An arginine stands out at this site on an anti-sigma factor antagonist from Eubacterium. Its side chain, carried on a helix, offers a binder both a positively charged tip and a long, partly nonpolar stem.

Target sequence: MTITTTAKENTLYVALEGRIDTISGPQLERELSGAIDNIDTLILNLEKIDYVSSAGIRAMLSLHKKMAAKKGSMKLQNLNNSVLSVLKMTKLDSIFCVD

Starting design, a 94-residue minibinder: SLSAVAAALASLAPLLYNMSVEEAKKEAEKFLKEKGVEYVSKKATPKEADKVEEEYNAMFVGSLSPDGSEFLETFLYKDKDGKIKAELMIIEKQ

Computed backbone of the complex, before any changes:
Amino acid sequence: MTITTTAKENTLYVALEGRIDTISGPQLERELSGAIDNIDTLILNLEKIDYVSSAGIRAMLSLHKKMAAKKGSMKLQNLNNSVLSVLKMTKLDSIFCVD
Amino acid sequence: SLSAVAAALASLAPLLYNMSVEEAKKEAEKFLKEKGVEYVSKKATPKEADKVEEEYNAMFVGSLSPDGSEFLETFLYKDKDGKIKAELMIIEKQ
């Protein structure tokens, strides 16, 4: 999975490409855990993500809890229909701010 | 039907999200018992959970421990006779 980050003011924009699974979920957590220390808004662009496993969901929830613990926010953007369907079925679209 | 049970169980997820993993498991078990859904529960590695996810029709999130060390997921499936069953997994981060 390819991870591209751009920081602007207090917002971290993260573009993801590929799959979020048992391998790339922990990669995502590791790469972002320090990068989010000084921001209040985390935006994940999932336009180029074609699959999210339960491991990917666990990684995103872990990041969400970290942002919530510091009173920040996390948003997911540009989900394809299959990924969005998984979030709606699990009611995670009510927990994540989804565009 | 599987989709009806899945939707009802999923409506619990926002409530369970802020519970401890153990409390969330108890609430999920109570729900499944009230619906007459047979279930097993176990601890699993992320790798084992991935294998179960490949075989199952629906996945539902319960809770994530504050330090991210444990996670509750519920998987729903139909057996060979069309009976709806569940597997509750406490997943430990490796």

Every structure described here, like every gain or loss in binding, is a computational estimate rather than a measurement.

At the start, that arginine, target Arg58, forms a salt bridge with binder Glu73 and lies against binder Phe71 and Ile91. All substitutions are in the binder. Each mutant is built on, and compared with, the best design so far, called the baseline.

## Mutant 1: position 62

The Gly62 to Ile mutant is predicted to bind the target better. Glycine, on binder strand 2, makes no lasting contact, whereas isoleucine reaches target Arg58 and Leu61, probably filling empty space with nonpolar surface. Binder Lys93 also comes against target Ser62. This becomes the baseline.

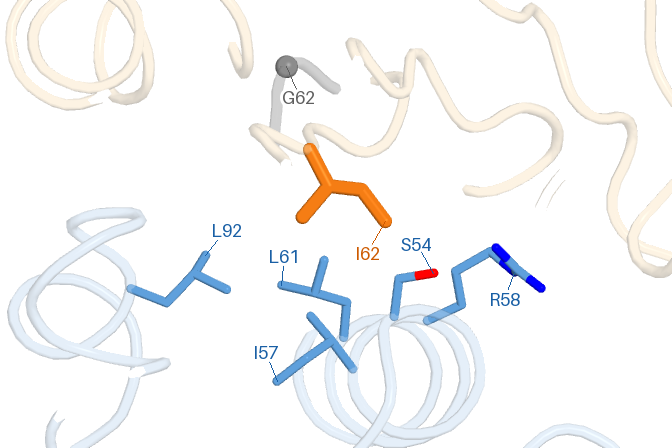
Gly62 to Ile, with the old residue in gray, the new in orange, and target residues including Ile57, Arg58 and Leu61 in blue. Only one of the repeated predictions is pictured each time, with dashes for its possible hydrogen bonds; the text goes by what most predictions agree on, which may be fewer bonds.

## Mutant 2: positions 53 and 71

In the calculation, Glu53 to Thr with Phe71 to Glu appears to compromise binding severely. Glu53, on helix 3, normally hydrogen-bonds to target Ser54, while Phe71, on strand 3, covers target Arg58 and Leu61. The mutant cannot be placed reliably on the target, so its contacts are unknown. The baseline stays.

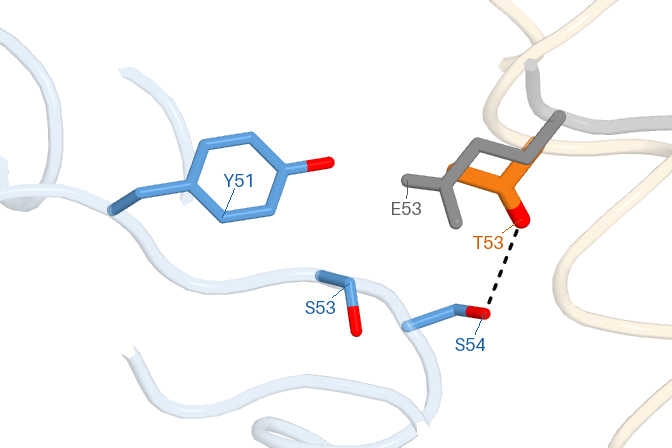
Glu53 to Thr, beside target Tyr51, Ser53 and Ser54.

## Mutant 3: positions 62 and 71

Ile62 to Gly with Phe71 to Tyr: a large predicted regression from the baseline. Glycine gives up target Arg58 and Leu61, and tyrosine keeps Arg58 but loses Leu61. Binder Phe60 also leaves target Thr90. Uncovering this nonpolar surface is a plausible cause, and both substitutions are dropped.

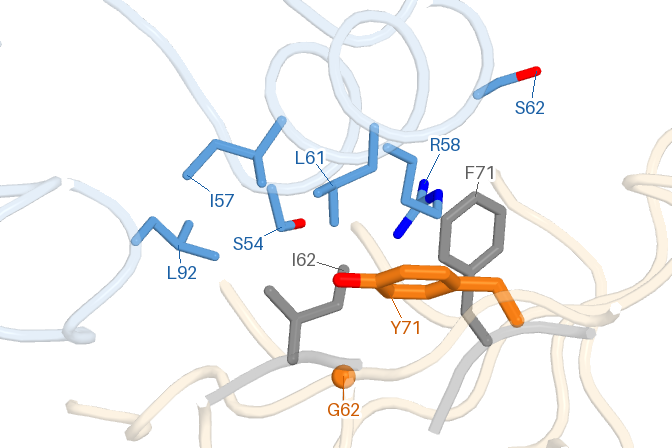
Ile62 to Gly and Phe71 to Tyr, near target Ile57, Arg58 and Leu61.

## Mutant 4: positions 50 and 64

With Asp50 to Glu and Leu64 to Pro, the design is expected to bind better. On helix 3, glutamate preserves the hydrogen bond and packing with target Thr22 but lacks aspartate's salt bridge to Arg58. On strand 2, proline keeps target Lys65 and releases Leu61. Binder Tyr17 gains target Lys65, while binder Lys93 leaves target Ser62. These exchanges do not readily explain the gain. Both substitutions are carried forward.

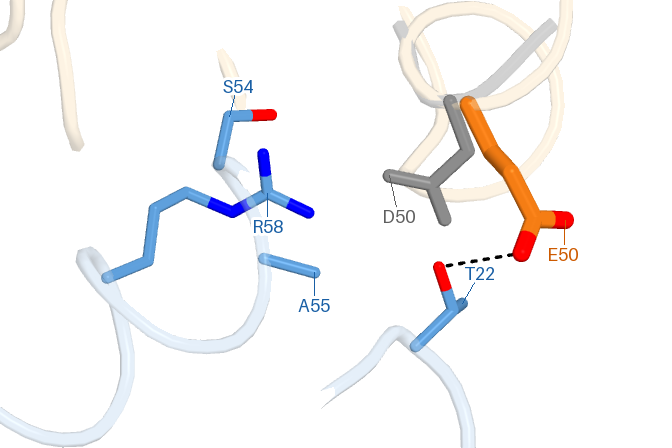
Asp50 to Glu, with target Thr22, Ser54, Ala55 and Arg58.

## Mutant 5: positions 26 and 71

As modelled, Lys26 to Glu with Phe71 to Tyr appears to weaken binding. Position 26, on helix 2, has no stable target contact in either form. Tyr71 retains the ring's packing and adds a hydrogen bond to the backbone of target Arg58, but binder Tyr17 and Ile91 lose target Lys65 and Arg58, respectively. The new bond may not repay that lost packing. Neither substitution is kept.

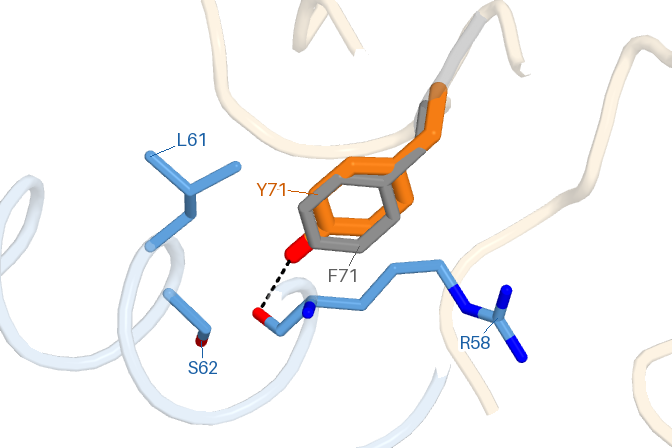
Phe71 to Tyr, beside target Arg58, Leu61 and Ser62.

## Mutant 6: positions 10 and 60

Ala10 to Leu with Phe60 to Asp: a steep fall in computed binding. In the baseline, Ala10 on helix 1 meets target Thr90 and Lys91, and Phe60 on strand 2 nestles among target Ser54, Ile57, Val86 and Thr90. No trustworthy bound arrangement emerges for the mutant, which is discarded. Burying a charge where the ring sits is probably costly, though leucine may contribute.

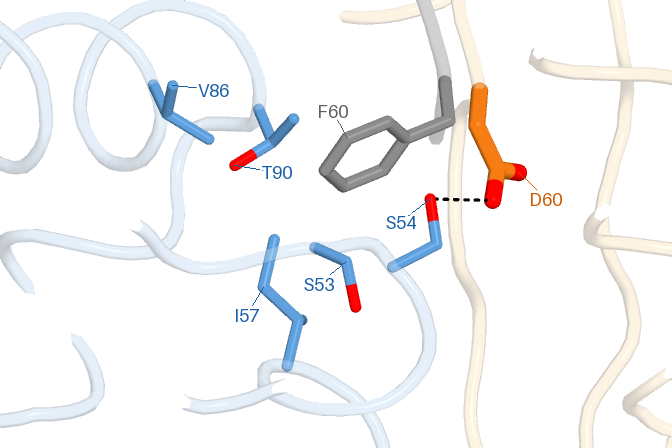
Phe60 to Asp, among target Ser54, Ile57, Val86 and Thr90.

## Mutant 7: positions 7 and 91

The mutant combining Ala7 to Gln and Ile91 to Gln is predicted to bind far worse. Either residue at position 7, on helix 1, only grazes target Met89 and Lys91. On strand 4, Gln91 gives up most of isoleucine's contact with target Arg58. Binder Glu73 loses its salt bridge, and binder Ile62 its contact with target Ile57. Ile91 may help hold the arginine in place. The baseline stands.

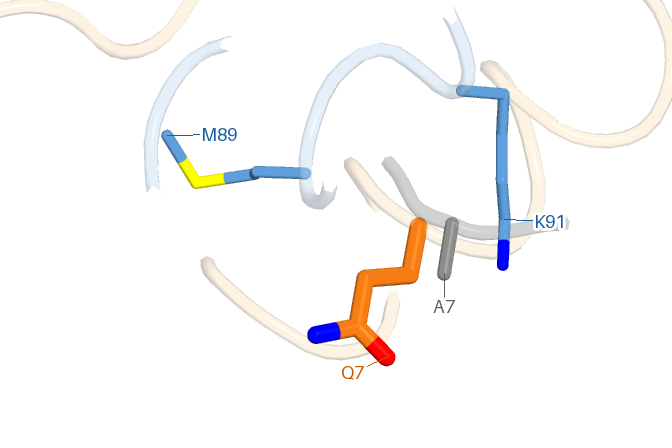
Ala7 to Gln, near target Met89 and Lys91.

## Mutant 8: position 49

By calculation, Ala49 to Gln appears to damage binding badly. Alanine, on helix 3, only brushes target Arg58. Glutamine hydrogen-bonds to target Ser54 and Arg58, and binder Pro64 gains target Leu61. These added contacts leave the loss unexplained, although glutamine might compete with the binder's glutamates for the same partners. Alanine stays.

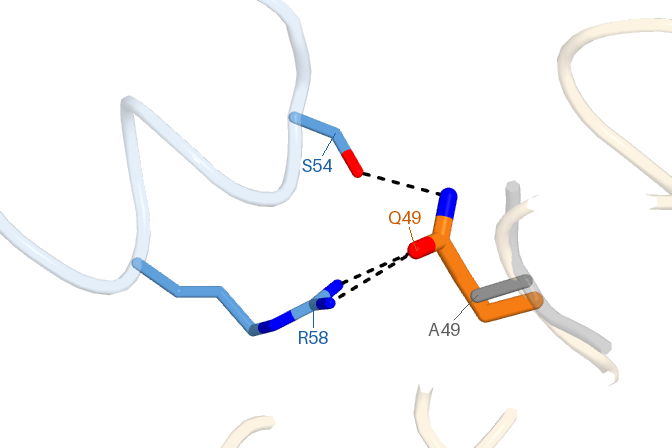
Ala49 to Gln, with target Ser54 and Arg58.

## Mutant 9: position 50

Glu50 to Tyr: a step back from the baseline in predicted binding. Tyrosine still rests against target Thr22 but lacks glutamate's hydrogen bond, suggesting that this loop threonine prefers a well-placed acceptor to a bulky ring. Glu50 is retained.

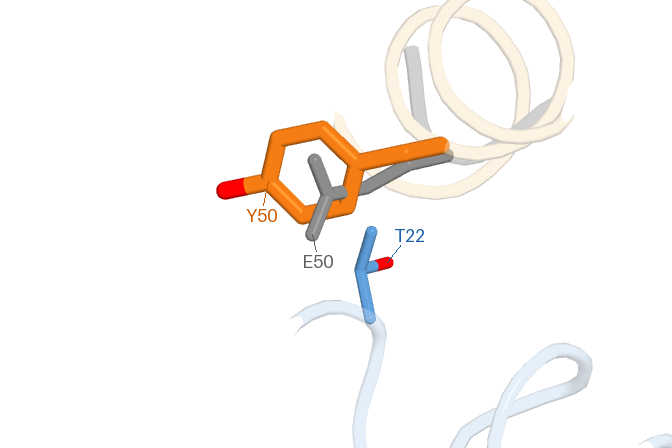
Glu50 to Tyr, beside target Thr22.

## Mutant 10: positions 10 and 50

With Ala10 to Leu and Glu50 to Asp, the design is expected to bind much worse. Leucine adds target Met89 to alanine's contacts, while aspartate keeps the hydrogen bond to target Thr22 without the packing. Binder Tyr17 shifts from target Lys65 to Leu61, and binder Lys93 loses a hydrogen bond to target Ser62. Leucine may displace helix 1, but either substitution could be responsible. Both are dropped.

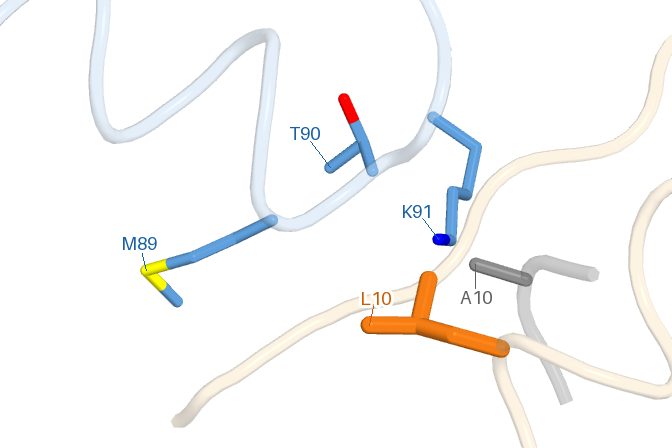
Ala10 to Leu, facing target Met89, Thr90 and Lys91.

## Mutant 11: position 60

In the model, Phe60 to Ala appears to reduce binding. Alanine cannot reach target Ile57 or Val86 and scarcely meets Ser54 and Thr90. Because this substitution comes alone, it supports the inference that the ring contributes by covering a largely nonpolar patch. Phe60 stays.

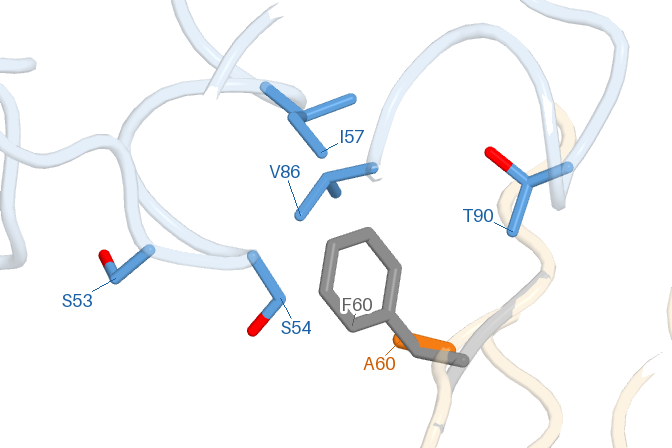
Phe60 to Ala, among target Ser54, Ile57, Val86 and Thr90.

## Mutant 12: positions 49 and 60

Ala49 to Gln with Phe60 to Ile: a large computed regression. Gln49 again hydrogen-bonds to target Ser54 and Arg58, while Ile60 retains only a glancing contact with target Thr90. Isoleucine seems a poor replacement for the ring, but Gln49 alone already gives a large loss, so its own cost is unclear. The baseline is unchanged.

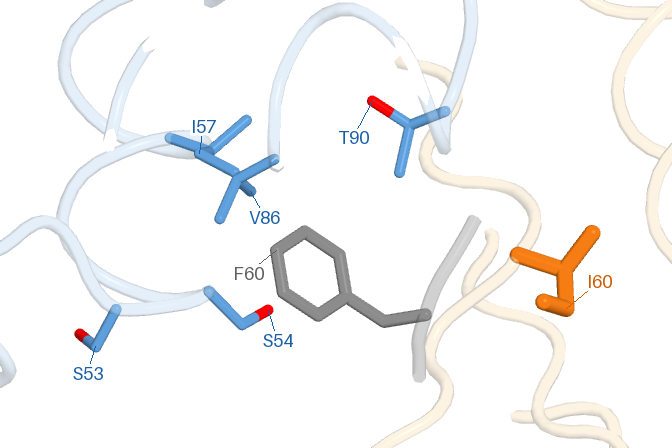
Phe60 to Ile, with target Ser54, Ile57, Val86 and Thr90.

## Mutant 13: positions 17 and 71

The mutant carrying Tyr17 to Ala and Phe71 to Tyr is predicted to bind worse. On helix 1, alanine forfeits Tyr17's hydrogen bond to target His64 and its packing against Lys65 and Ile95. Tyr71 bonds to the backbone of target Arg58 but leaves Leu61, and binder Pro64 loses target Lys65. Thinner packing probably explains the decline. Neither substitution is kept.

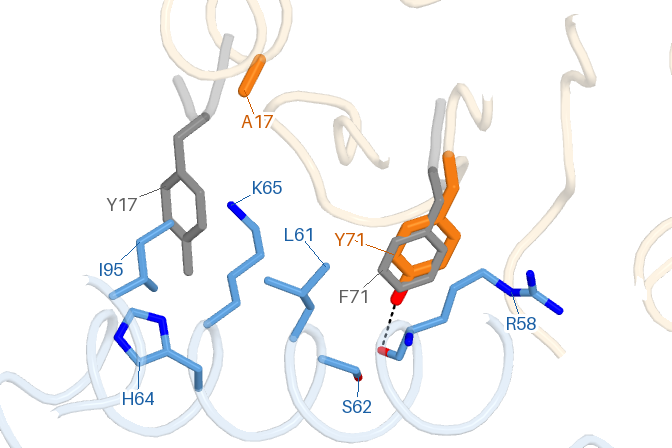
Tyr17 to Ala and Phe71 to Tyr, near target Arg58, Leu61, His64, Lys65 and Ile95.

## Mutant 14: positions 14 and 55

As computed, Pro14 to Leu with Glu55 to Lys appears to boost binding. Proline has no persistent target contact, whereas leucine reaches target Ile95 and may also suit helix 1 better. Binder Pro64 gains target Leu61. Position 55, on helix 3, makes no regular contact before or after, though its charge reversal could still matter. Both substitutions enter the baseline.

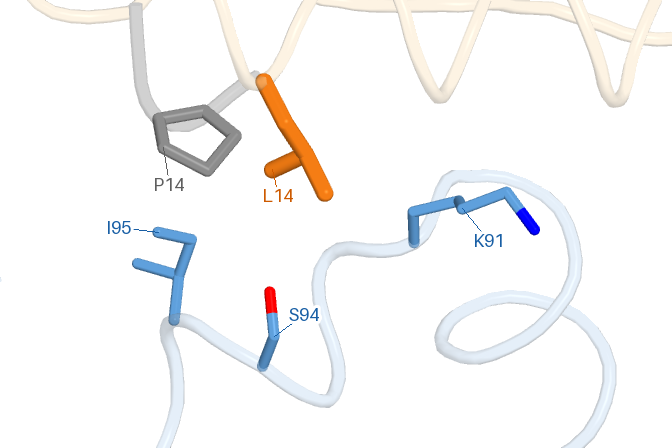
Pro14 to Leu, beside target Lys91, Ser94 and Ile95.

## Mutant 15: positions 14 and 17

Leu14 to Val with Tyr17 to Leu: a decline in modelled binding. Valine meets target Lys91 instead of Ile95, while Leu17 keeps target Ile95 but loses Lys65. Both replacements are hydrophobic, so reach and shape seem to matter as well. The baseline holds.

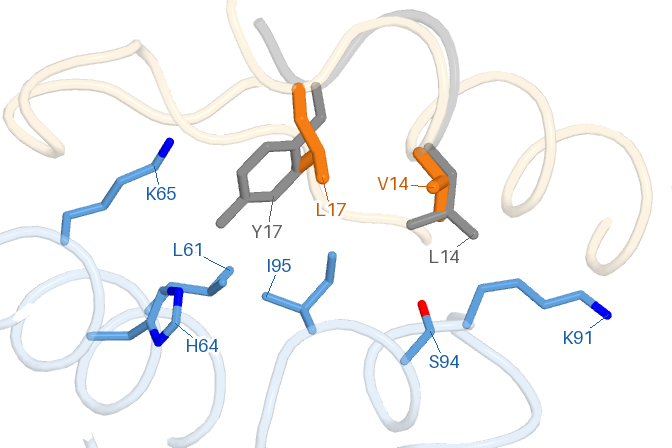
Leu14 to Val and Tyr17 to Leu, near target Lys65, Lys91 and Ile95.

## Mutant 16: positions 7 and 10

With Ala7 to Gln and Ala10 to Gln, the design is expected to bind worse. Position 7 loses its faint contact with target Lys91. Gln10 keeps target Thr90 and Lys91 and adds Met89, hydrogen-bonding to its backbone. However, binder Leu14 leaves target Ile95, and binder Lys93 loses its bond to target Ser62. Extra bulk may shift the binder, and the mutant is set aside.

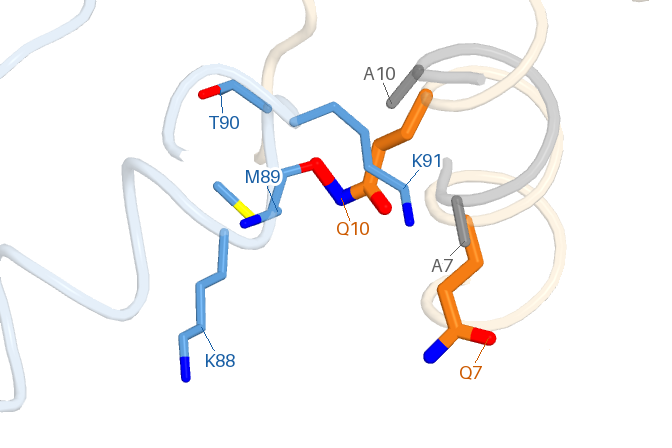
Ala7 to Gln and Ala10 to Gln, facing target Lys88, Met89, Thr90 and Lys91.

## Mutant 17: position 14

In the prediction, Leu14 to Asp appears to compromise binding. Where leucine lies against target Ile95, aspartate only skims Ile95 and Lys91, forming no salt bridge with the lysine. Nonpolar contact seems more useful here than a nearby opposite charge. Leu14 remains.

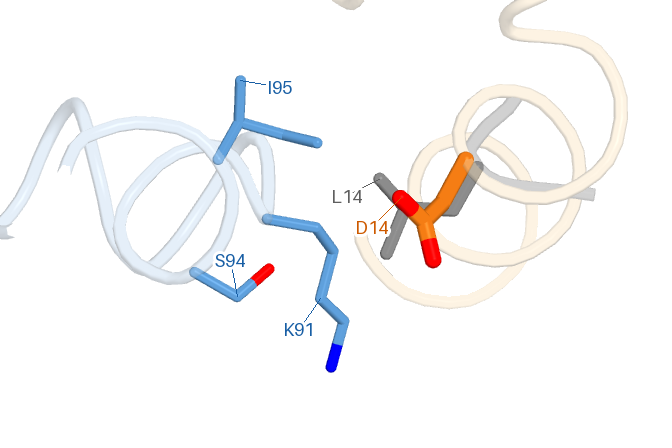
Leu14 to Asp, with target Lys91, Ser94 and Ile95.

## Mutant 18: positions 10 and 11

Ala10 to Leu with Ser11 to Leu: a large predicted regression from the baseline. Leu10 keeps target Thr90 and Lys91, and both it and binder Phe60 gain target Met89. Next along helix 1, Leu11 loses serine's marginal contact with target Lys91. The contacts hardly account for so large a loss, though crowding at position 10 would fit every replacement tried there. Neither substitution is kept.

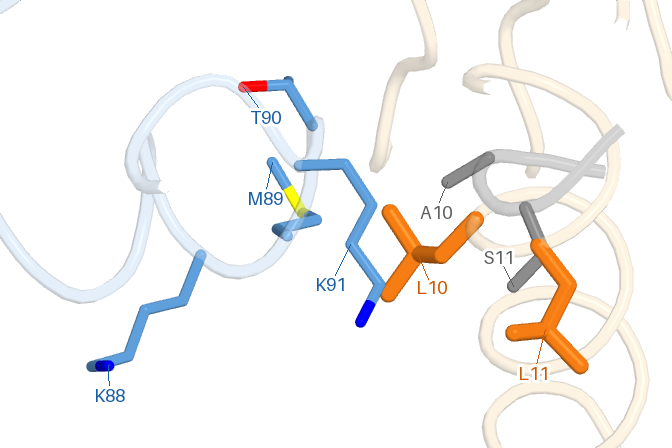
Ala10 to Leu and Ser11 to Leu, beside target Lys88, Met89, Thr90 and Lys91.

## What this target wants

The best design is mutant 14, which carries Pro14 to Leu, Asp50 to Glu, Glu55 to Lys, Gly62 to Ile and Leu64 to Pro. It is predicted to bind far better than the starting design, and its interface is modelled with confidence.

Final sequence: SLSAVAAALASLALLLYNMSVEEAKKEAEKFLKEKGVEYVSKKATPKEAEKVEEKYNAMFVISPSPDGSEFLETFLYKDKDGKIKAELMIIEKQ

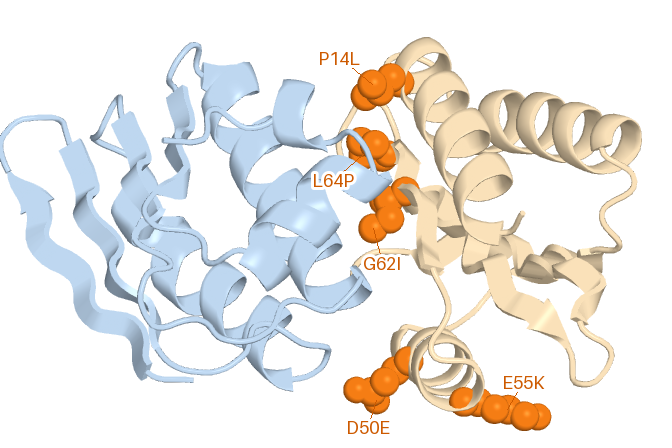
The final complex, with the target in pale blue, the binder in pale orange and the side chains that differ from the start as orange spheres.

The predictions favor a hydrophobic face on the binder's strands. Aromatic Phe60 covers target Ile57, Val86 and Thr90, aliphatic Ile62 meets target Ile57 and Leu61, and Phe71 and Ile91 lie against target Arg58. Single substitutions support positions 60 and 62, while the evidence for 71 and 91 comes from paired changes. On helix 1, the favored pattern is a small Ala10 against target Thr90 and Lys91, a nonpolar Leu14 on target Ile95, and an aromatic Tyr17 spanning target Lys65 and Ile95.

Polar contacts surround this face. Binder Glu50 and Glu53 hydrogen-bond to target Thr22 and Ser54, respectively. Binder Glu73 and Lys93, neither of them varied, form salt bridges with target Arg58 and Glu29.

The predictions argue against shrinking the hydrophobic side chains or making them polar, and against enlarging the alanines at binder positions 10 and 49. They also advise caution about extra hydrogen bonds: Gln10, Gln49 and Tyr71 can each form them, yet every mutant carrying one of these residues is predicted to bind worse than its baseline.